# Shaping a nanobody against MraZ

The starting design is a 122-residue nanobody with no reliably predicted way of sitting on its target, the transcriptional regulator MraZ. All structures and binding effects here come from computation, with nothing measured experimentally.

Target sequence: MFRGTHRHSLDSKGRMNVPARFRDWLNAHCDGQLVVTIDAQSQKGERCLVAYPLPTWEKVERRIAELPSNNPAARQFQRLFVGQSEELRLDAQARILLSPNLRKFAELDKELVLVGQIDKFEIWDAARWDACQETWLSGADGFACLGDLVL

Starting nanobody: AVQLQASGGGFVQPGGSLRLSCAASGFTSRRSSDNWFRQAPGKEREFVSEIILLFGVKYYADSVKGRFTISRDNSKNTVYLQMNSLRAEDTATYYCAKRLNFLYPSESDLYWGQGTQVTVSS

Modelled complex:
């Protein structure tokens, strides 16, 4: 289970640490294996990456494979979401290496925020996360989607 | 708030037709899907049909393929289930449900509407 926000650094080679709780979960359930891809729903200014534990990714991938290959929107979604995916494994220091392509998509700089999403987590540029969070918390349309799901 | 109202149930003879509708209010995403499930007395709830908004892709349980058609009116945020060639075994309470993200197929990720009764009897 991945919860909370965690601030980390991206080194000059593109490596980032994963919090100890996330490392422990990944090692216990999938031998440190995960898949990182783009968030295909991202709007400009809200671009992030999504990291899936391998078992979670396999469920998502099977769902995507059920999409008809002759549907143009489904094909474009597959090219972006699956085509940009990279299978990674935590190293002994609980780090992963993010490719230049993934870092460029999410416009990552030196400081990152990892956001737990229960069965997956997101990877954001820290400045962008802070700006988006401020907008969302100021009563923007994001809270309107919660409706009757008051927590 | 996502609120779902199913309607259109009733009594029909075998071979007859019914059209169920489910109007939604509140948030909708193009990655969402609209679903129909049914539950006969003493049985578990079972999948009937799904439509994924982004692609317009439709899925059907084997027991209803060729007889049931799912469709959607995006301007009214309403999903329909056209049920033709009805059989006694189609008798059940029918539920509409909305999945906010089609990538997550668990039933725990569904928002459920009120059920509508369909009874197929001579």
């Amino acid at each position: 289970m991945f919860r909370g926000t965690h601030r980390h650094s991206l080194d000059s080679k593109g490596r980032m640490n994963v919090p100890a709780r996330f490392r422990d979960w990944l090692n216990a359930h999938c031998d440190g294996q995960l898949v990182v891809t783009i968030d295909a729903q991202s709007q400009k200014g809200e671009r992030c990456l999504v990291a899936y534990p391998l078992p979670t990714w396999e469920k998502v991938e099977r769902r995507i494979a059920e999409l008809p290959s002759n549907n143009p929107a489904a094909r474009q979604f597959q090219r972006l979401f699956v085509g940009q995916s990279e299978e990674l494994r935590l190293d002994a220091q609980a780090r992963i290496l993010l490719s230049p392509n993934l870092r460029k998509f999410a416009e990552l700089d030196k400081e990152l925020v990892l956001v737990g999403q229960i069965d997956k987590f997101e990877i954001w540029d820290a400045a962008r996360w802070d700006a988006c969070q401020e907008t969302w918390l100021s009563g923007a349309d994001g809270f309107a989607c919660l409706g009757d799901l008051v927590l | 708030a996502v609120q779902l109202q199913a309607s259109g149930g009733g009594f029909v003879q075998p071979g007859g037709s019914l059209r169920l509708s489910c109007a939604a209010s509140g948030f909708t995403s193009r990655r969402s899907s609209d679903n129909w499930f049914r539950q006969a007395p003493g049985k578990e709830r079972e999948f009937v049909s799904e439509i994924i908004l982004l692609f317009g892709v439709k899925y059907y349980a084997d027991s209803v393929k060729g007889r049931f058609t799912i469709s959607r009116d995006n301007s009214k945020n309403t999903v329909y289930l056209q049920m033709n060639s009805l059989r006694a075994e189609d008798t059940a309470t029918y539920y509409c449900a909305k999945r906010l993200n089609f990538l997550y197929p668990s039933e725990s990720d569904l928002y459920w509407g009120q059920g509508t009764q369909v009874t197929v009897s001579s």

Numbering runs sequentially along each chain, without an antibody scheme. Replacements fall in the nanobody's binding loops, CDR1 to CDR3. Each design builds on the best design so far, and its replacements carry forward only where stated.

## Design 1

With p.Phe27Ile + p.Phe102Asp + p.Tyr104Asp, the binder is predicted to bind more weakly than the start. Aromatic rings disappear and CDR3 gains negative charge, but neither version has a dependable pose to explain the loss.

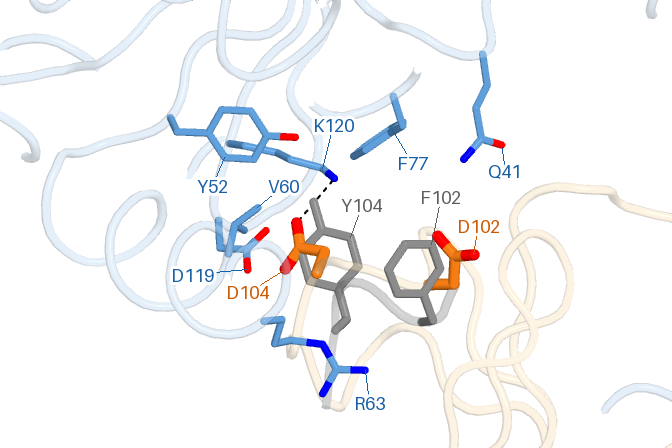
p.Tyr104Asp and p.Phe102Asp (old side chains gray, new orange) with target Tyr52, Phe77 and Lys120 (blue). Here and below, any dashes link polar atoms that lie close in one sampled model; the text goes by what most predictions agree on, which may be fewer bonds.

## Design 2

The variant p.Phe27Leu + p.Val57Ile leaves predicted affinity about level. Both positions, in CDR1 and CDR2, stay hydrophobic, and placement remains uncertain.

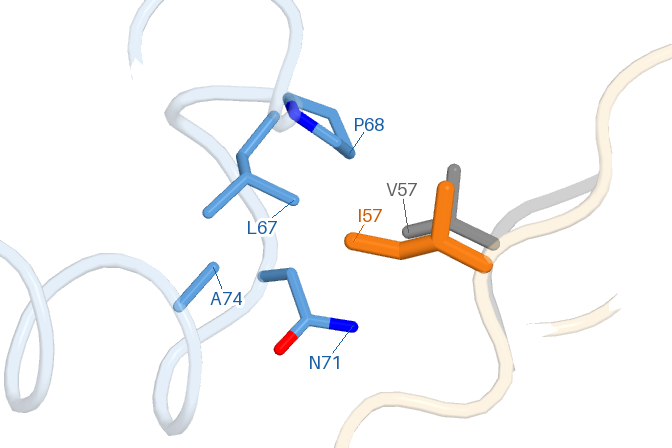
p.Val57Ile with target Leu67 and Pro68.

## Design 3

The binder bearing p.Arg31His + p.Phe102Glu underperforms the start in the prediction. An acid at binder position 102 again accompanies a loss, though no trustworthy contacts show why.

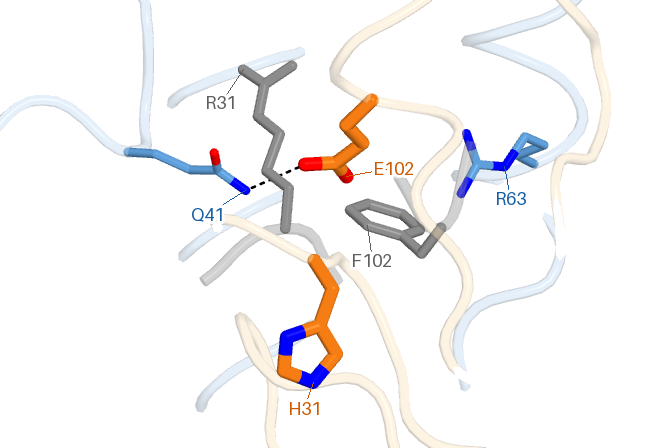
p.Phe102Glu and p.Arg31His with target Gln41 and Arg63, the old binder overlaid on the new pose.

## Design 4

With p.Arg31Thr + p.Phe55Tyr + p.Tyr59Met, modelled binding is weaker. CDR1 loses a charge and CDR2's aromatics change, but the unsettled pose leaves the cause open.

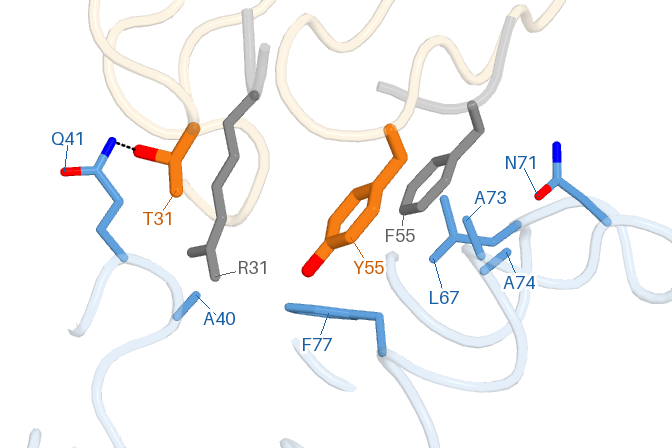
p.Phe55Tyr and p.Arg31Thr with target Gln41, Leu67 and Phe77.

## Design 5

The variant p.Ser29Thr + p.Phe55Tyr loses predicted affinity. Tyrosine at binder position 55 recurs, so its hydroxyl may be unwelcome, although no reliable pose supports that inference.

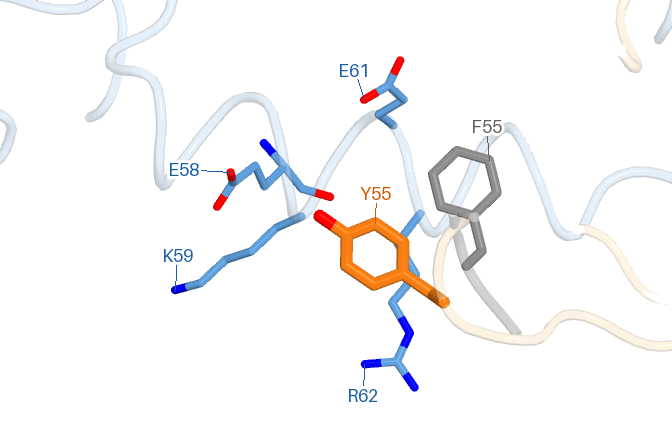
p.Phe55Tyr with target Glu58 and Arg62, the old binder overlaid on the new pose.

## Design 6

The binder bearing p.Tyr59Glu + p.Tyr111Leu is predicted to fall slightly behind the start. CDR2 and CDR3 each give up a ring, and placement is still too uncertain to interpret.

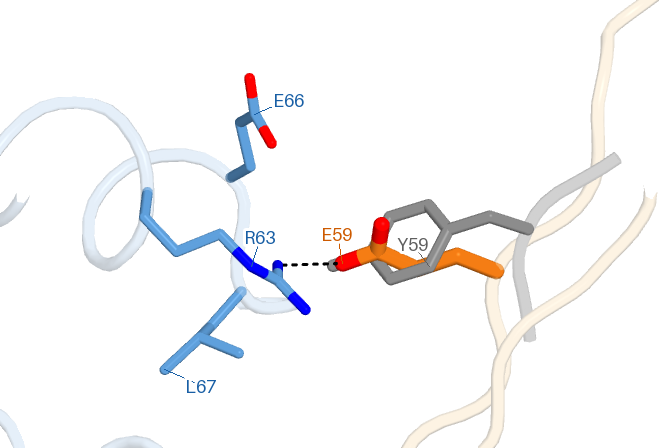
p.Tyr59Glu with target Arg63 and Glu66.

## Design 7

With p.Ser29Phe + p.Arg31Leu + p.Leu54Ile, predicted binding is stronger, making this the best design so far.

A defined pose emerges. In CDR1, Phe29 rests against target Gln41, while Leu31 nestles against target Ala40, Gln41 and Phe77 and hydrogen-bonds to Gln41 through its backbone. In CDR2, Ile54 only grazes target Ala73. Leucine plausibly suits the largely nonpolar patch better than charged arginine, though the replacements cannot be credited separately.

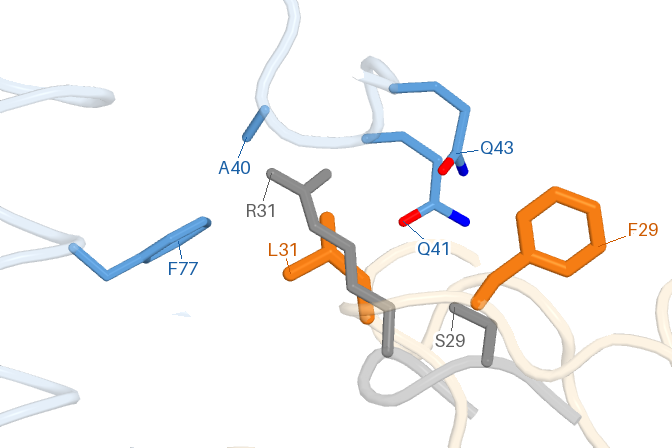
p.Arg31Leu and p.Ser29Phe with target Ala40, Gln41 and Phe77.

## Design 8

The variant p.Tyr104Asp + p.Ser106His gains predicted affinity, and both replacements carry forward.

In CDR3, Tyr104 lies against target Tyr52, Val60 and Lys120; aspartate exchanges that packing for a salt bridge to Lys120. Binder His106 brushes target Asp119, where serine has no lasting contact. Charge pairing may repay the lost ring. The same aspartate appears in the weaker design 1, a reminder that an outcome belongs to the whole combination.

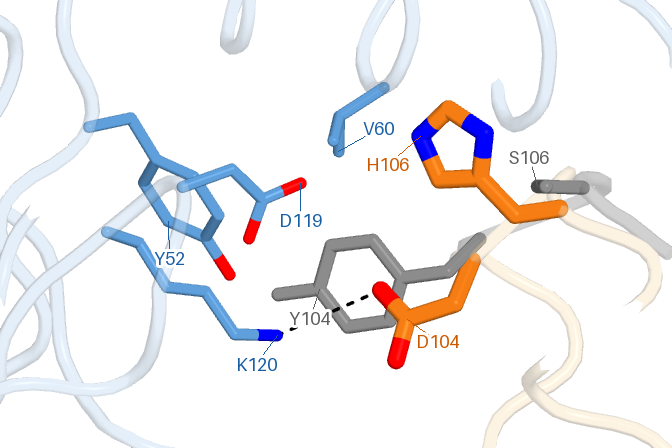
p.Tyr104Asp and p.Ser106His with target Asp119 and Lys120.

## Design 9

With p.Arg30Ser + p.Asp34Glu + p.Asn101Ser + p.Ser108Glu, computed binding is weaker than design 8's.

Binder Arg30 hydrogen-bonds to the target backbone at Ala40 and Ser42, whereas the short serine merely skims target Gln41. Neighboring binder residues Phe29 and Leu31 also lose contacts, suggesting a loosened CDR1. Binder position 101 loses its faint contacts, and neither glutamate engages.

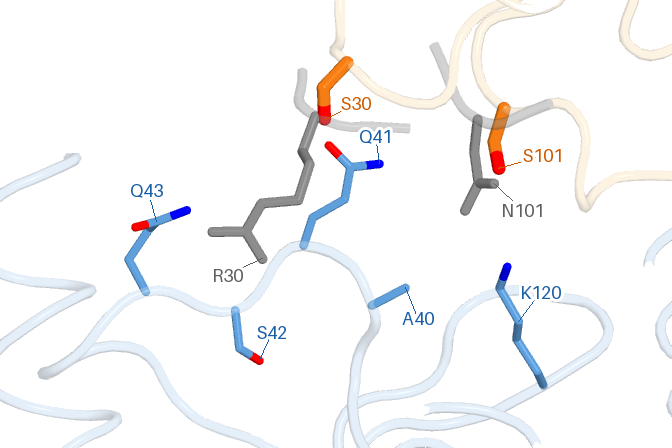
p.Arg30Ser and p.Asn101Ser with target Ala40, Ser42 and Lys120.

## Design 10

The variant p.Asp34Glu + p.Asn101Ser + p.Asp109Leu roughly matches design 8 in predicted affinity. Binder positions 34 and 109 stay unengaged, and 101 keeps only a glancing contact with target Gln41. Their peripheral placement may explain the tie, despite new hydrogen bonds elsewhere.

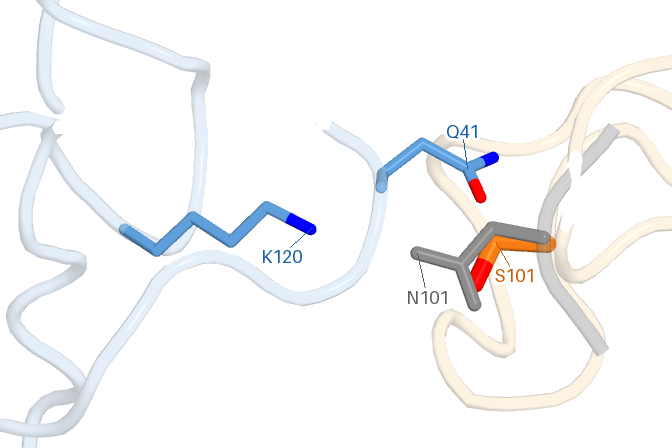
p.Asn101Ser with target Gln41 and Lys120.

## Design 11

The binder bearing p.Ser108Glu + p.Asp109Leu is predicted to perform like design 8. Neither CDR3 position holds the target, before or after. The pose shifts: binder Asp104 loses its salt bridge while binder Tyr59 gains a hydrogen bond to the target's Glu66 backbone. Such exchanges may cancel out.

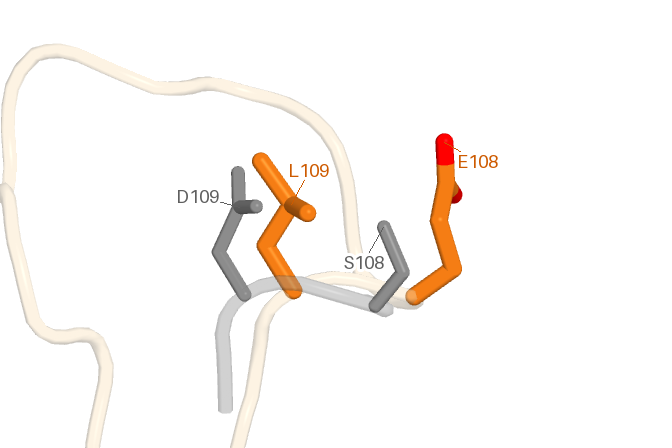
p.Ser108Glu and p.Asp109Leu, with no target residue near enough to draw.

## Design 12

With p.Phe29Thr + p.Ser33Ala, modelled binding is about as strong as design 8's. The smaller binder Thr29 scarcely reaches target Gln41, and binder position 33 stays unengaged. Other CDR1 contacts fade, perhaps offset as the binder's N-terminus meets target Gly147 and Asp148.

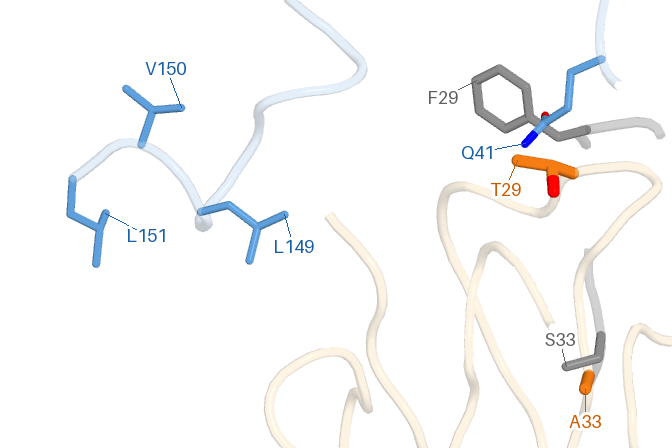
p.Phe29Thr and p.Ser33Ala with target Gln41 and Leu149.

## Design 13

The variant p.Arg30Ser + p.Asp109Leu lowers predicted affinity. Arginine's hydrogen bonds disappear, as do those from the backbones of binder Leu31 and Leu100 to target Gln41. Binder Leu109 makes no lasting contact and features in earlier ties, so losing arginine is the likelier cause.

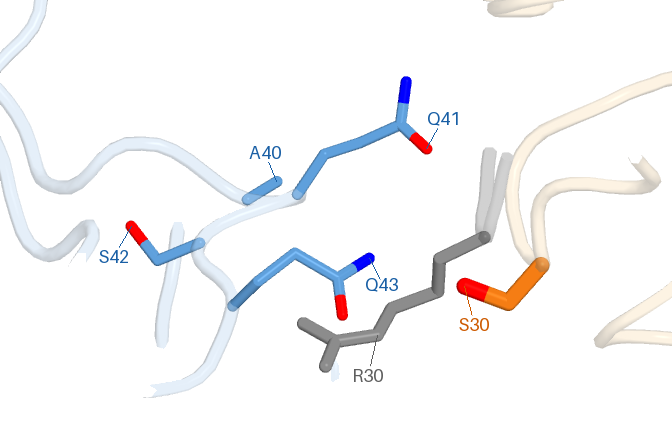
p.Arg30Ser with target Ala40, Gln41 and Ser42.

## Design 14

The binder bearing p.Phe29Trp + p.Phe55Ile trails design 8 in the prediction.

Binder Trp29 keeps target Gln41 and adds Cys145. Binder Ile55 still meets target Leu67, Ala73, Ala74 and Phe77, but lacks phenylalanine's backbone hydrogen bond to target Asn71. The branched side chain may seat CDR2 less well, although binder Asp104's salt bridge is also lost.

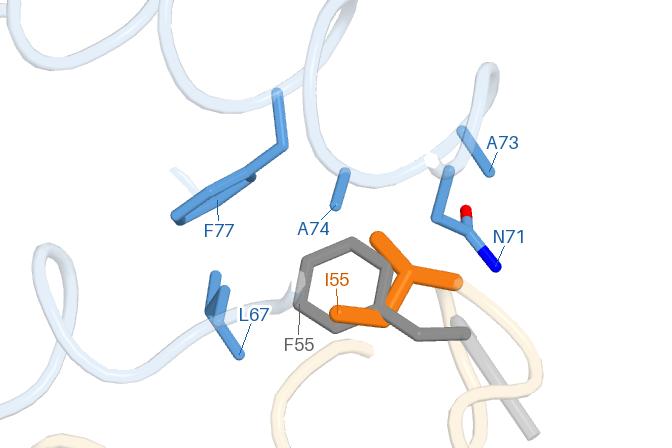
p.Phe55Ile with target Leu67, Asn71 and Phe77.

## Design 15

With p.Phe27Leu + p.Thr28Trp + p.Phe29His, binding is expected to weaken.

Binder position 27 trades a backbone hydrogen bond with target Asp148 for packing, Trp28 hardly reaches that aspartate, and His29 hydrogen-bonds to target Gln41. Binder Arg30 and Leu31 lose contacts, which may outweigh the new bond.

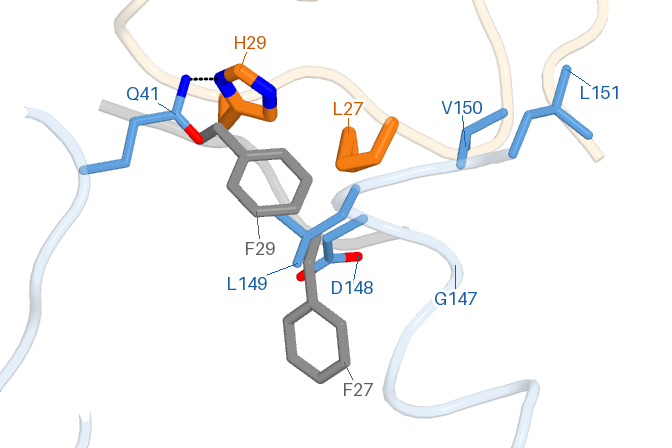
p.Phe29His and p.Phe27Leu with target Gln41 and Asp148.

## Design 16

The variant p.Phe29Thr + p.Arg30Ser + p.His106Ser shows a predicted affinity loss. Binder Thr29 hydrogen-bonds to target Gln41, but neither serine holds the target. The pose shifts and binder Leu31 leaves target Phe77. Since Thr29 is tolerated in design 12, suspicion falls on the serines.

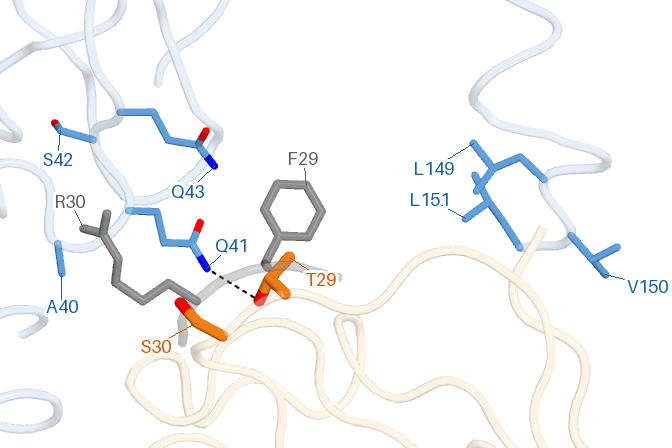
p.Phe29Thr and p.Arg30Ser with target Ala40, Gln41 and Ser42.

## Design 17

The binder bearing p.Asn101Ser + p.Pro105Leu + p.Ser108Glu + p.Asp109Leu is predicted to outperform design 8 and becomes the best design so far.

Binder Pro105 has no stable contact, but leucine there lies against target helix residues Lys59, Val60 and Arg63. Lysine and arginine have long nonpolar stems that can suit leucine. Binder Leu109 now reaches target Ile118, while binder Ser101 stays marginal and Glu108 unengaged.

The other replacements all appear in earlier ties, so Leu105 probably matters, perhaps in concert with them. Binder Arg30, meanwhile, loses its hydrogen bond to target Ala40.

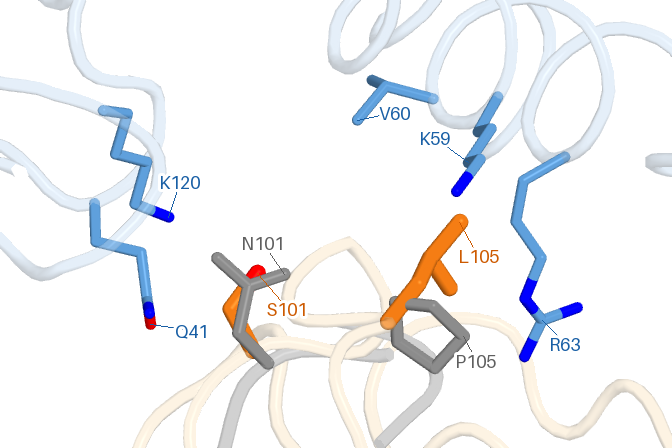
p.Pro105Leu and p.Asn101Ser with target Gln41, Lys59, Val60 and Arg63.

## Design 18

With p.Phe27Glu + p.Leu31Thr, predicted binding is far weaker than design 17's.

Beforehand, binder Phe27 covers target Ala144 and Gly147, and binder Leu31 sits against target Ala40, Gln41 and Phe77. Afterward, no dependable pose remains. A charge and a small polar side chain probably substitute poorly for these hydrophobic anchors, though either could dominate the loss.

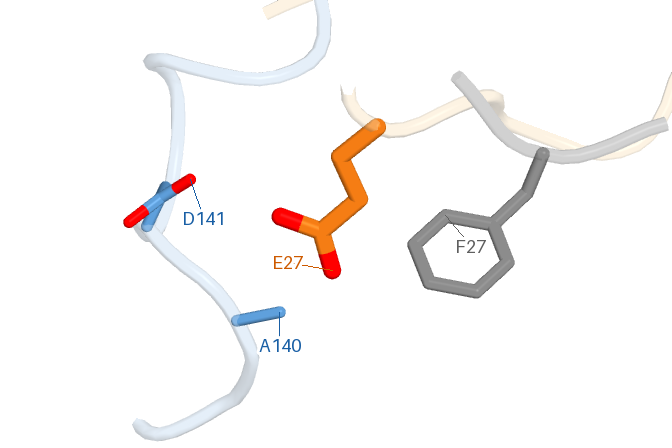
p.Phe27Glu with target Ala140 and Asp141, the old binder overlaid on the new pose.

## Design 19

The variant p.Arg30Ser + p.Leu53Pro brings a slight predicted affinity gain over design 17 and is kept.

By now binder Arg30 only brushes target Gln41, which may explain why removing it is tolerated here; serine hydrogen-bonds to that glutamine through its backbone. Binder position 53 has no persistent contact either way, so any proline effect is presumably indirect. Elsewhere, binder His106 settles against target Met1, Ile118 and Asp119.

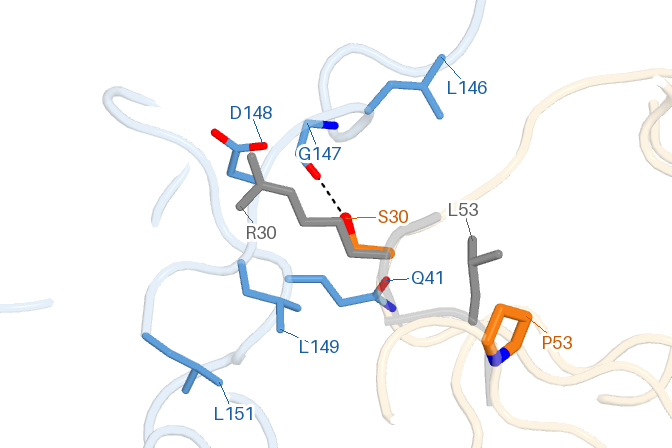
p.Arg30Ser and p.Leu53Pro with target Gln41 and Asp148.

## What MraZ wants from a binder

Design 19 is the best overall, predicted to bind far better than the start, with moderate confidence in its interface.

Final nanobody: AVQLQASGGGFVQPGGSLRLSCAASGFTFSLSSDNWFRQAPGKEREFVSEIIPIFGVKYYADSVKGRFTISRDNSKNTVYLQMNSLRAEDTATYYCAKRLSFLDLHEELLYWGQGTQVTVSS

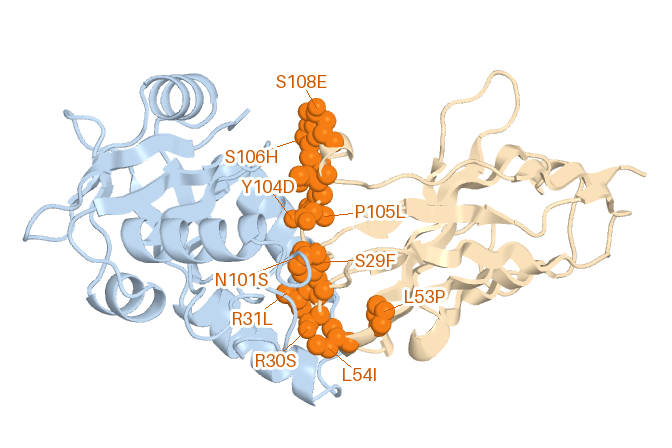
The final complex, with the target pale blue, the binder pale orange and side chains differing from the start as orange spheres.

The predictions favor a hydrophobic center around target Phe77, supplied by binder Leu31, Phe55, Phe102 and Leu103. Binder Leu105 extends it along the helix at target Val60, binder Leu109 meets target Ile118, and binder Phe27 and Phe29 cover target Phe143.

Around that center, they favor backbone hydrogen bonds from binder Ser30, Leu31 and Leu100 to target Gln41, and from binder Phe55 to target Asn71. Acids at binder positions 104 and 108 pair with target Lys120 and Arg3, respectively.

Judging from combined replacements, the predictions discourage acids at binder position 102, tyrosine or isoleucine at 55, and making 27 and 31 polar together. Binder position 30 depends on context: arginine is favored while it reaches the target backbone, and serine is acceptable once that grip is gone.